# Side-chain replacements in a minibinder against a bacterial methylated-DNA--protein-cysteine methyltransferase

The surface covered by the binder comprised a tryptophan-bearing helix near the target's C-terminus, the loops flanking it, and neighbouring segments from the N-terminal region. The target was a bacterial methylated-DNA--protein-cysteine methyltransferase, a DNA repair protein, and the binder was a 66-residue minibinder.

Target sequence: MERVIIKTPLGNTLIEGDHLGVSSISTKNISEEISTKIPNVLAEAVKQLQEYFDGSRKKFTFPIHLKGTEFQKKVWKSLLEIPFGKTTSYLEQSKKIGNTKAIRAIASANGKNPLSIVVPCHRVIGSDGSLTGFASGLWRKKWLLEHESPSPQQKLF

Starting binder sequence: DKIDEDFYKVLDEATIIYEAPMKNGFFINAQMPDGTLYPYFFDKNGRIIAAYREDADGNETELPVN

The predicted pose of the binder on its target:
């Protein structure tokens, strides 16, 4: 298991993985200093995340290794289908998974997403557009959504 | 406009860990010596439009900007 810490707009960001793929991307509570060396197995993931943050990348293509229950993996795979710049609701996610009675369990699994940014749980919002329920904090969700959005119209005072 | 009481302390003591333009203005993420984060969102005129505090335990507070 290799690890690297990079600086991003979301704070110090820890990336973990091995030859099977990246298994963890964490942005919250990362007190370690940024790494001076990038392990070879993580180099493509670091490059693609830097490209995402500079605005030149919308899709990730490096290998990932999702670790969790079969239900959690089903939920996380449904998130991967939400395109850059688009959002969905918890209700629509539950319909896609085929169990609208499981919204609380789906929201819990979204919150346990092991790959921040890359598995795009930030793209699920409330039906009213509210940003509530993001495990990495609402400011990170706000940042990611504004970064991904089309050019917004000018606000009125 | 109301500014959170920590703002001037952040200006004096924090390190800017990230600063970049955004589509509607710009963003600054500032870190205090104790590790507390202060992400600030600004409009194109330099007014704060959203502000947060995240302490070292990860507790987030939305700060008043109005």
């Amino acid at each position: 298991m290799e690890r690297v810490i990079i600086k991003t707009p979301l704070g110090n960001t820890l990336i973990e993985g091995d030859h099977l793929g990246v298994s963890s991307i964490s942005t919250k509570n990362i007190s370690e200093e940024i790494s001076t060396k990038i392990p070879n197995v993580l180099a493509e993931a670091v490059k693609q995340l830097q490209e995402y943050f500079d605005g030149s990348r919308k899709k990730f293509t490096f290998p990932i290794h999702l670790k969790g229950t079969e239900f959690q993996k089903k939920v996380w795979k449904s998130l991967l289908e939400i395109p850059f710049g688009k959002t969905t609701s918890y209700l629509e996610q539950s319909k896609k998974i085929g169990n609208t009675k499981a919204i609380r369990a789906i929201a819990s699994a979204n919150g346990k997403n092991p790959l921040s940014i890359v598995v795009p749980c930030h793209r699920v919002i409330g039906s009213d557009g509210s940003l509530t329920g993001f495990a990495s904090g609402l400011w990170r969700k706000k940042w990611l959504l504004e970064h991904e959005s089309p050019s917004p119209q000018q606000k009125l005072f | 406009d109301k500014i959170d009481e920590d703002f001037y302390k952040v200006l004096d003591e924090a390190t800017i860990i990230y600063e970049a333009p955004m589509k509607n203005g710009f963003f600054i993420n500032a870190q205090m010596p104790d590790g507390t984060l202060y992400p600030y969102f600004f409009d194109k005129n330099g007014r704060i439009i959203a502000a947060y505090r995240e302490d070292a335990d990860g507790n987030e507070t939305e700060l008043p900007v109005n």

All structures and outcomes described here were predicted by computation, and none was checked by experiment.

In the starting model, the binder laid its β-strands against the helix, with Met22, Phe27, Pro39, Phe41, Ala50 and Tyr52 together covering target Trp139, Lys142, Trp143 and Glu146. Each step introduced one replacement into the template, meaning the best design up to that point, and was judged against it. Replacements always refer to the binder.

## 1. p.Gly58Phe

The p.Gly58Phe replacement left the prediction essentially unchanged and was not kept. In the fifth strand, Gly58 had hydrogen-bonded through its backbone to target Lys28 and Asn29. Phenylalanine packed against both residues but retained only the bond to Lys28, and binder Glu54 lost its bond to target Trp139. The added packing may have offset the missing polar contacts.

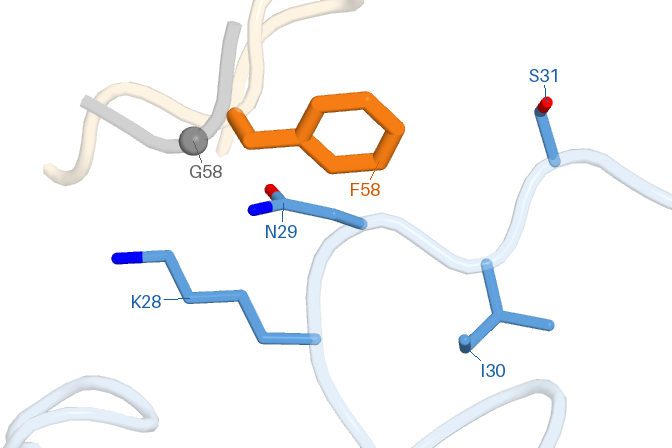
The p.Gly58Phe site beside target Lys28 and Asn29, with the old side chain in gray, the new one in orange and target residues in blue. Only one of the repeated predictions is pictured each time, with dashes for its possible hydrogen bonds; the description keeps to bonds found in a majority of the models.

## 2. p.Phe27Met

A predicted loss followed p.Phe27Met. From the second strand, Phe27 had rested against target Pro9, Trp139 and Trp143. Methionine still reached the tryptophans but not the proline. Although hydrophobic, its flexible chain probably made a poorer partner for these rings than a flat aromatic face.

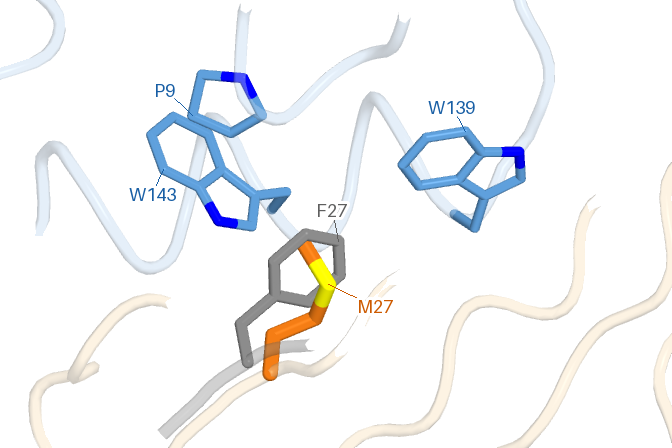
The p.Phe27Met site with target Pro9, Trp139 and Trp143.

## 3. p.Glu54Leu

The p.Glu54Leu variant also registered a predicted loss. Glu54, in the fourth strand, had formed a salt bridge with target Arg140, hydrogen-bonded to Trp139 and lain against Lys28. Leucine merely packed on Trp139. Binder Tyr52 picked up contact with target Leu138, but the backbone bonds from binder Gly58 disappeared. Nonpolar contact was apparently a poor substitute for a carboxylate among these basic residues.

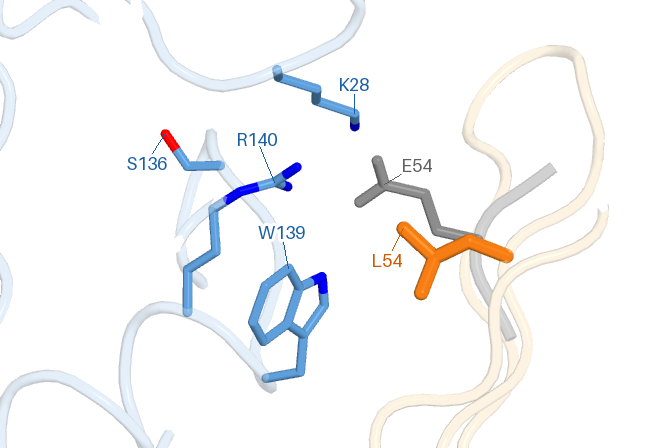
Target Lys28, Trp139 and Arg140 around p.Glu54Leu.

## 4. p.Glu60Ala

With p.Glu60Ala, the result was a predicted loss. Glu60, in the fifth strand, had packed along target Gly137, Leu138 and Trp139 and hydrogen-bonded to the backbone of the latter two. Alanine made no lasting contact. Those backbone groups lay at the start of the helix, where exposed amides typically welcome an acidic side chain, so the replacement probably removed a helix cap.

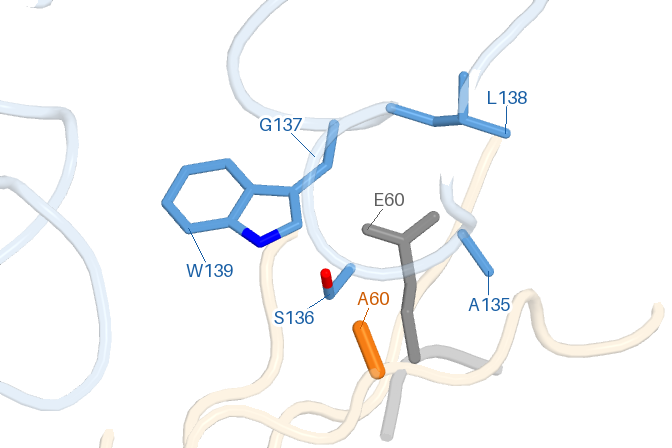
The p.Glu60Ala site next to target Gly137, Leu138 and Trp139.

## 5. p.Glu60Arg

At the same position, p.Glu60Arg produced a large predicted loss. The binder could no longer be placed reliably, so no new contacts could be assigned. Arginine cannot accept hydrogen bonds from backbone amides as glutamate had presumably done, and its charge would oppose the positive end of the helix dipole. This could explain why it fared worse than alanine.

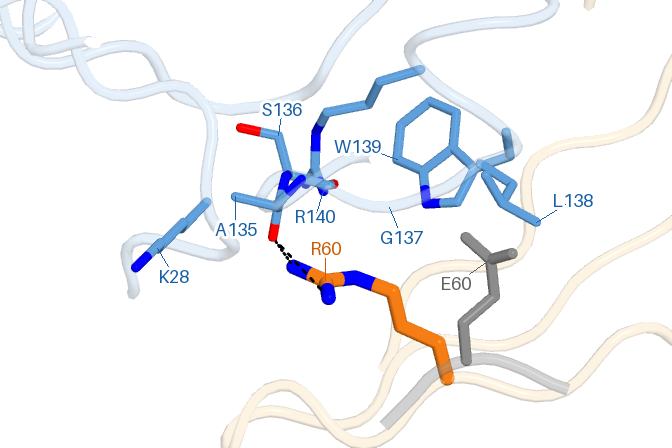
The p.Glu60Arg site with target Gly137, Leu138, Trp139 and Arg140.

## 6. p.Asn24Asp

No appreciable change was predicted for p.Asn24Asp, and the template was retained. The loop residue Asn24 had only grazed target Pro152, and aspartate had no persistent partner. Neighbouring binder Lys23 lost its hydrogen bond to the backbone of target Ser149, evidently at little net cost.

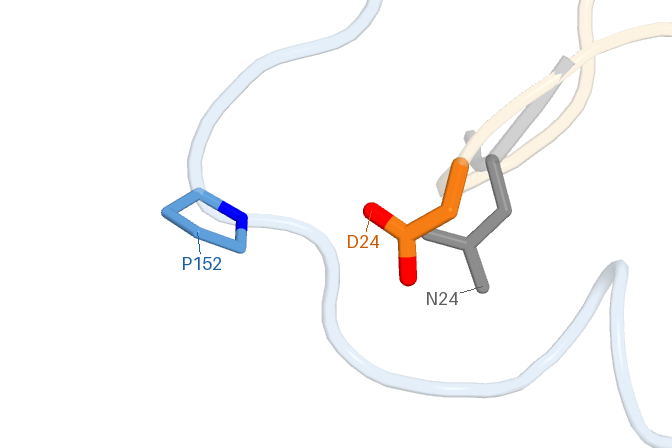
The p.Asn24Asp site near target Pro152.

## 7. p.Lys23Glu

Reversing a loop charge with p.Lys23Glu led to a predicted loss. Lys23 had hydrogen-bonded to the backbone of target Ser149, just beyond the helix, whereas glutamate lay against Pro150. Given step 6, the missing bond alone seemed an insufficient explanation. A negative charge may also have been unwelcome near the helix's terminal carbonyls and target Glu146 and Glu148.

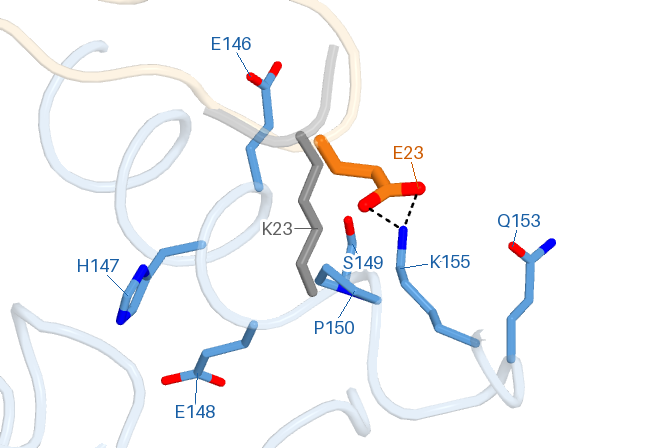
Target Glu146, Glu148, Ser149 and Pro150 around p.Lys23Glu.

## 8. p.Glu54Arg

The p.Glu54Arg replacement incurred a large predicted loss. The model gave no trustworthy arrangement of the complex from which to read contacts. Where glutamate had paired with target Arg140 and approached Lys28, arginine would set like charges together. Such repulsion would fit a penalty greater than that of neutral leucine.

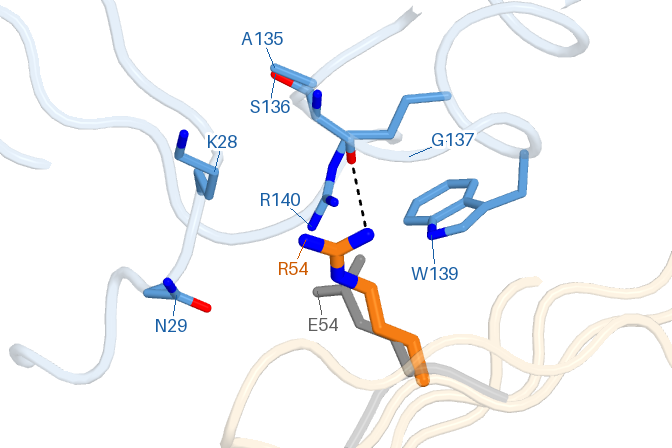
The p.Glu54Arg site with target Lys28, Trp139 and Arg140.

## 9. p.Phe27Ile

For p.Phe27Ile, the model returned a predicted loss. Isoleucine kept the contact with target Trp143 but gave up those with Pro9 and Trp139, suggesting that a shorter, branched side chain could not span the patch. A new hydrogen bond from binder Lys23 to the backbone of target Pro150 did not compensate.

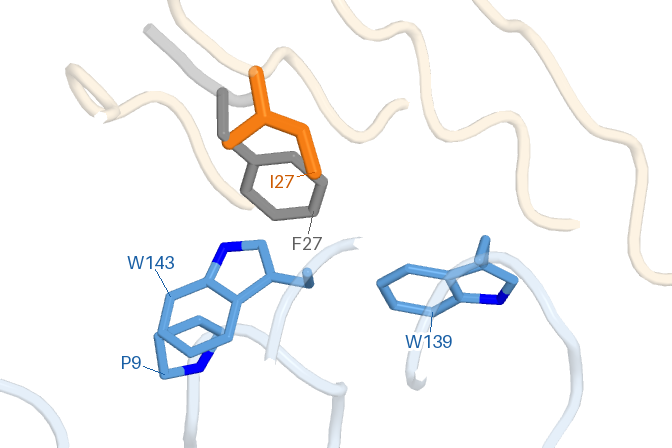
Target Pro9, Trp139 and Trp143 around p.Phe27Ile.

## 10. p.Ala50Gly

The prediction stayed about level after p.Ala50Gly, which was not adopted. Ala50, in the fourth strand, had touched target Lys142, and glycine lost that contact. The methyl group seemed to contribute little, perhaps because binder Phe41 and Tyr52 also covered this lysine.

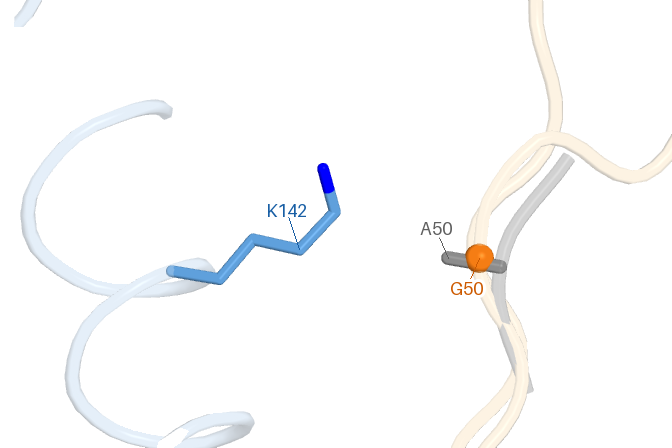
The p.Ala50Gly site beside target Lys142.

## 11. p.Ile49Val

The p.Ile49Val replacement gave a predicted gain and became the template. Neither isoleucine nor valine at this fourth-strand position maintained contact with the target, so the contacts did not explain the result. Both residues suit β-strands, and the smaller one may have fitted the binder's own structure better.

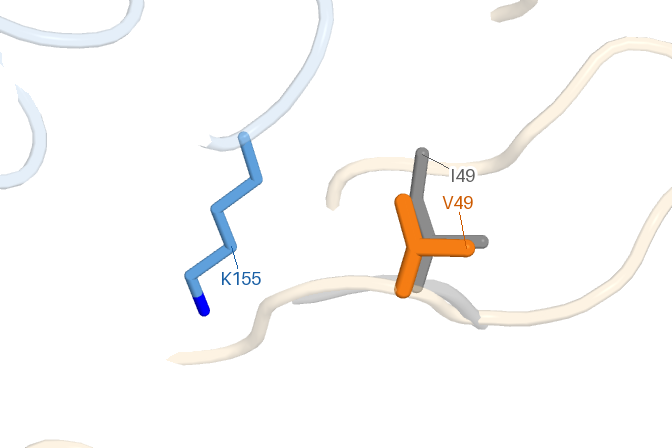
The p.Ile49Val site with target Lys155.

## 12. p.Tyr18Lys

On the new template, p.Tyr18Lys caused a large predicted loss. Tyr18, in the first strand, had packed against target Pro9, and lysine did so too. The contacts therefore left the size of the effect unexplained. Aromatic rings stack well on proline, and a flexible, charged chain may have provided poorer packing there or within the binder.

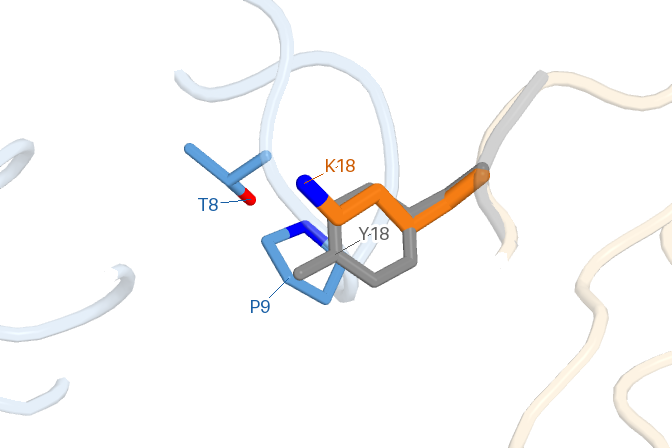
The p.Tyr18Lys site with target Thr8 and Pro9.

## 13. p.Lys23Pro

The outcome of p.Lys23Pro was predicted to be neutral, leaving the template as it stood. In that template, Lys23 hydrogen-bonded to the backbone of target His147 and Ser149. Proline packed on His147 instead, while binder Glu54 lost contact with target Lys28. The lysine's bonds thus appeared dispensable, possibly because proline stiffened the loop in exchange.

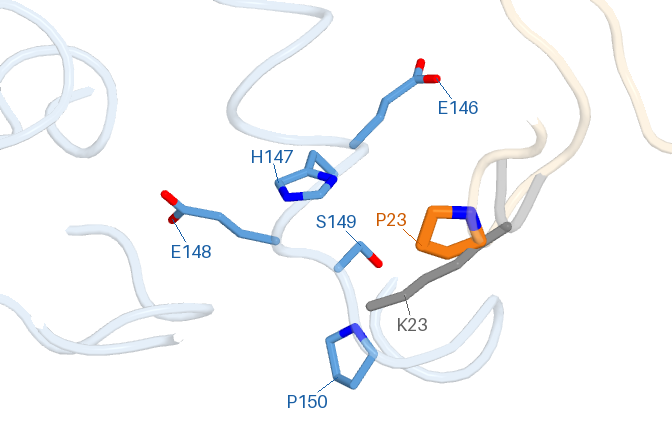
Target His147 and Ser149 near p.Lys23Pro.

## 14. p.Ile17Lys

Neither a clear gain nor a clear loss was predicted for p.Ile17Lys, and it was set aside. In the first strand, Ile17 had only brushed target Lys7 and Gly11. The new lysine bonded through its backbone to Lys7, and binder Tyr18 gained contact with target Thr8. Meanwhile, hydrogen bonds from binder Asn29 to target Pro9 and from binder Gly58 to target Asn29 vanished, as did the packing of binder Glu54 on target Lys28. These shifts may have cancelled out.

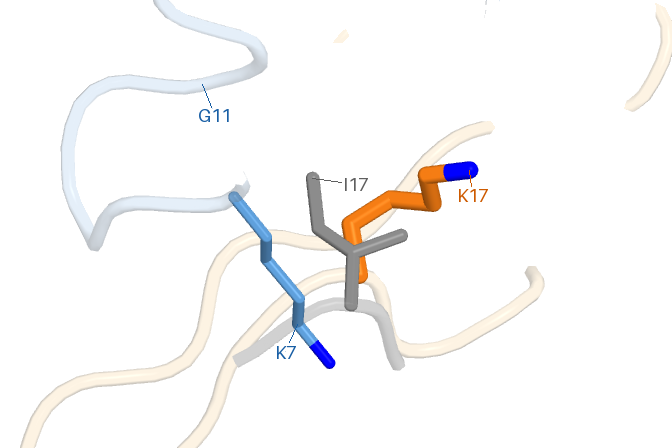
The p.Ile17Lys site with target Lys7 and Gly11.

## 15. p.Lys23Phe

Introducing p.Lys23Phe brought a predicted loss. The ring packed on target Ser149 and Pro150, in place of the lysine's hydrogen bonds to His147 and Ser149. Since proline had been tolerated without those bonds, a bulky hydrophobic group was perhaps simply ill suited to the polar end of the helix.

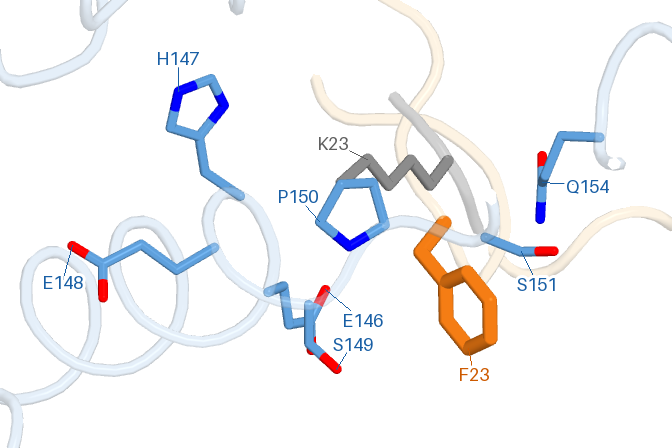
Target His147, Ser149 and Pro150 around p.Lys23Phe.

## 16. p.Phe27Leu

A large predicted loss resulted from p.Phe27Leu. Leucine retained the contacts with target Pro9 and Trp143 but not Trp139. Binder Ile17 gained a backbone bond to target Lys7, and binder Tyr18 reached Lys7 and Thr8. However, binder Asn29 lost its bond to Pro9, and binder Glu60 no longer packed on Trp139. The failure of all three nonaromatic substitutes suggested that the ring's shape mattered, although the contacts did not clearly show why leucine cost the most.

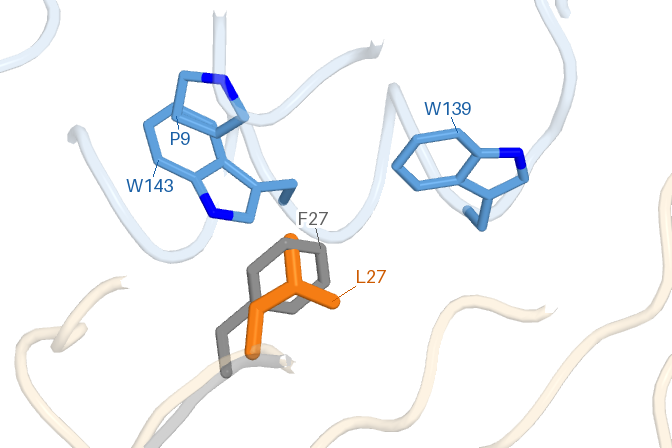
The p.Phe27Leu site with target Pro9, Trp139 and Trp143.

## 17. p.Asn29Thr

The p.Asn29Thr replacement yielded a predicted gain and was carried forward alongside Val49. Binder Asn29, in the second strand, had hydrogen-bonded to the backbone of target Pro9, whereas threonine made no sustained contact. Binder Ile17 acquired a backbone bond to target Lys7, and binder Glu60 ceased packing on target Trp139. The bond to Lys7 had also appeared without net benefit in steps 14 and 16, so threonine's preference for β-strands may have contributed.

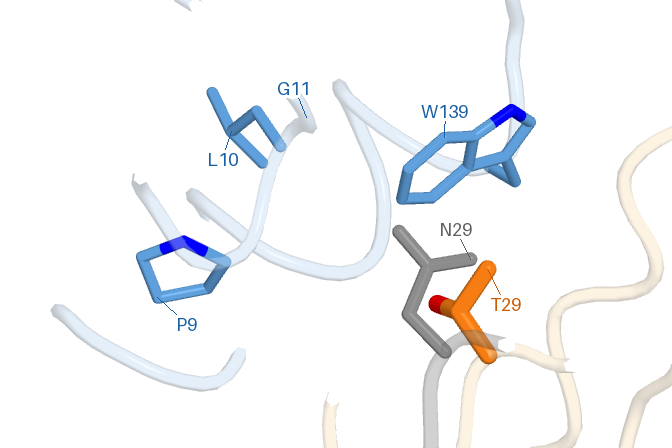
Target Pro9, Leu10, Gly11 and Trp139 around p.Asn29Thr.

## 18. p.Asp4Met

With p.Asp4Met came a predicted gain, and the variant became the template. Position 4 lay in the binder's first helix, where neither residue engaged the target. The interface offered no explanation, although methionine generally favors helices and may have steadied the binder's fold.

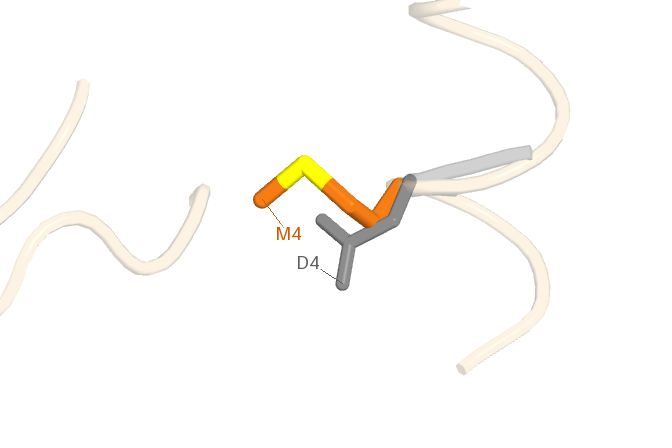
The p.Asp4Met site, with no target residue close enough to be drawn.

## The final design and the preferences of the target

The best design was p.Asp4Met/p.Asn29Thr/p.Ile49Val, which represented a large predicted gain over the start and had a confidently modelled interface. None of its three new side chains was in steady contact with the target.

Final binder sequence: DKIMEDFYKVLDEATIIYEAPMKNGFFITAQMPDGTLYPYFFDKNGRIVAAYREDADGNETELPVN

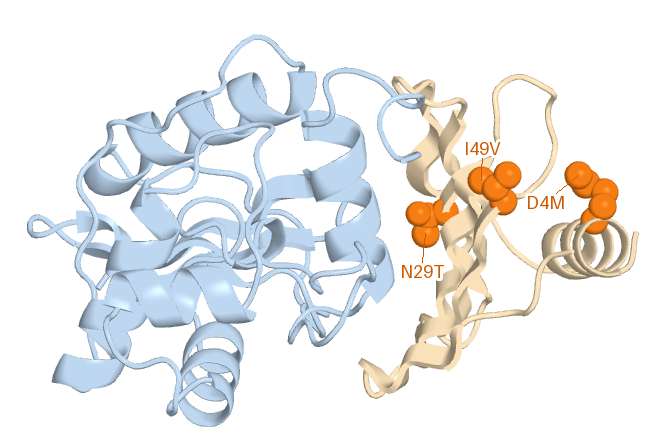
The final complex, with the target in pale blue, the binder in pale orange and the side chains that differed from the start as orange spheres.

The predictions favored an aromatic centre, with binder Phe27 against target Trp139 and Trp143, and binder Tyr18 against target Pro9. Methionine, isoleucine and leucine were all disfavored at position 27, as was lysine at 18. Binder Met22, Pro39, Phe41 and Tyr52 completed the packing on the target helix, but were never varied.

At the start of that helix, the predictions favored acidic side chains. Binder Glu54 paired with target Arg140 and bonded to Trp139, while binder Glu60 engaged the backbone of Leu138 and Trp139. Removing either carboxylate was unfavorable, and substituting arginine was much more so.

The margins were more permissive. Binder position 23 accepted lysine or proline, though not glutamate or phenylalanine, and positions 17, 24, 50 and 58 each tolerated the replacement tried. Overall, the predictions favored preserving the aromatic and acidic contacts, avoiding positive charge at positions 18, 54 and 60, and seeking gains at residues that may support the binder's own fold.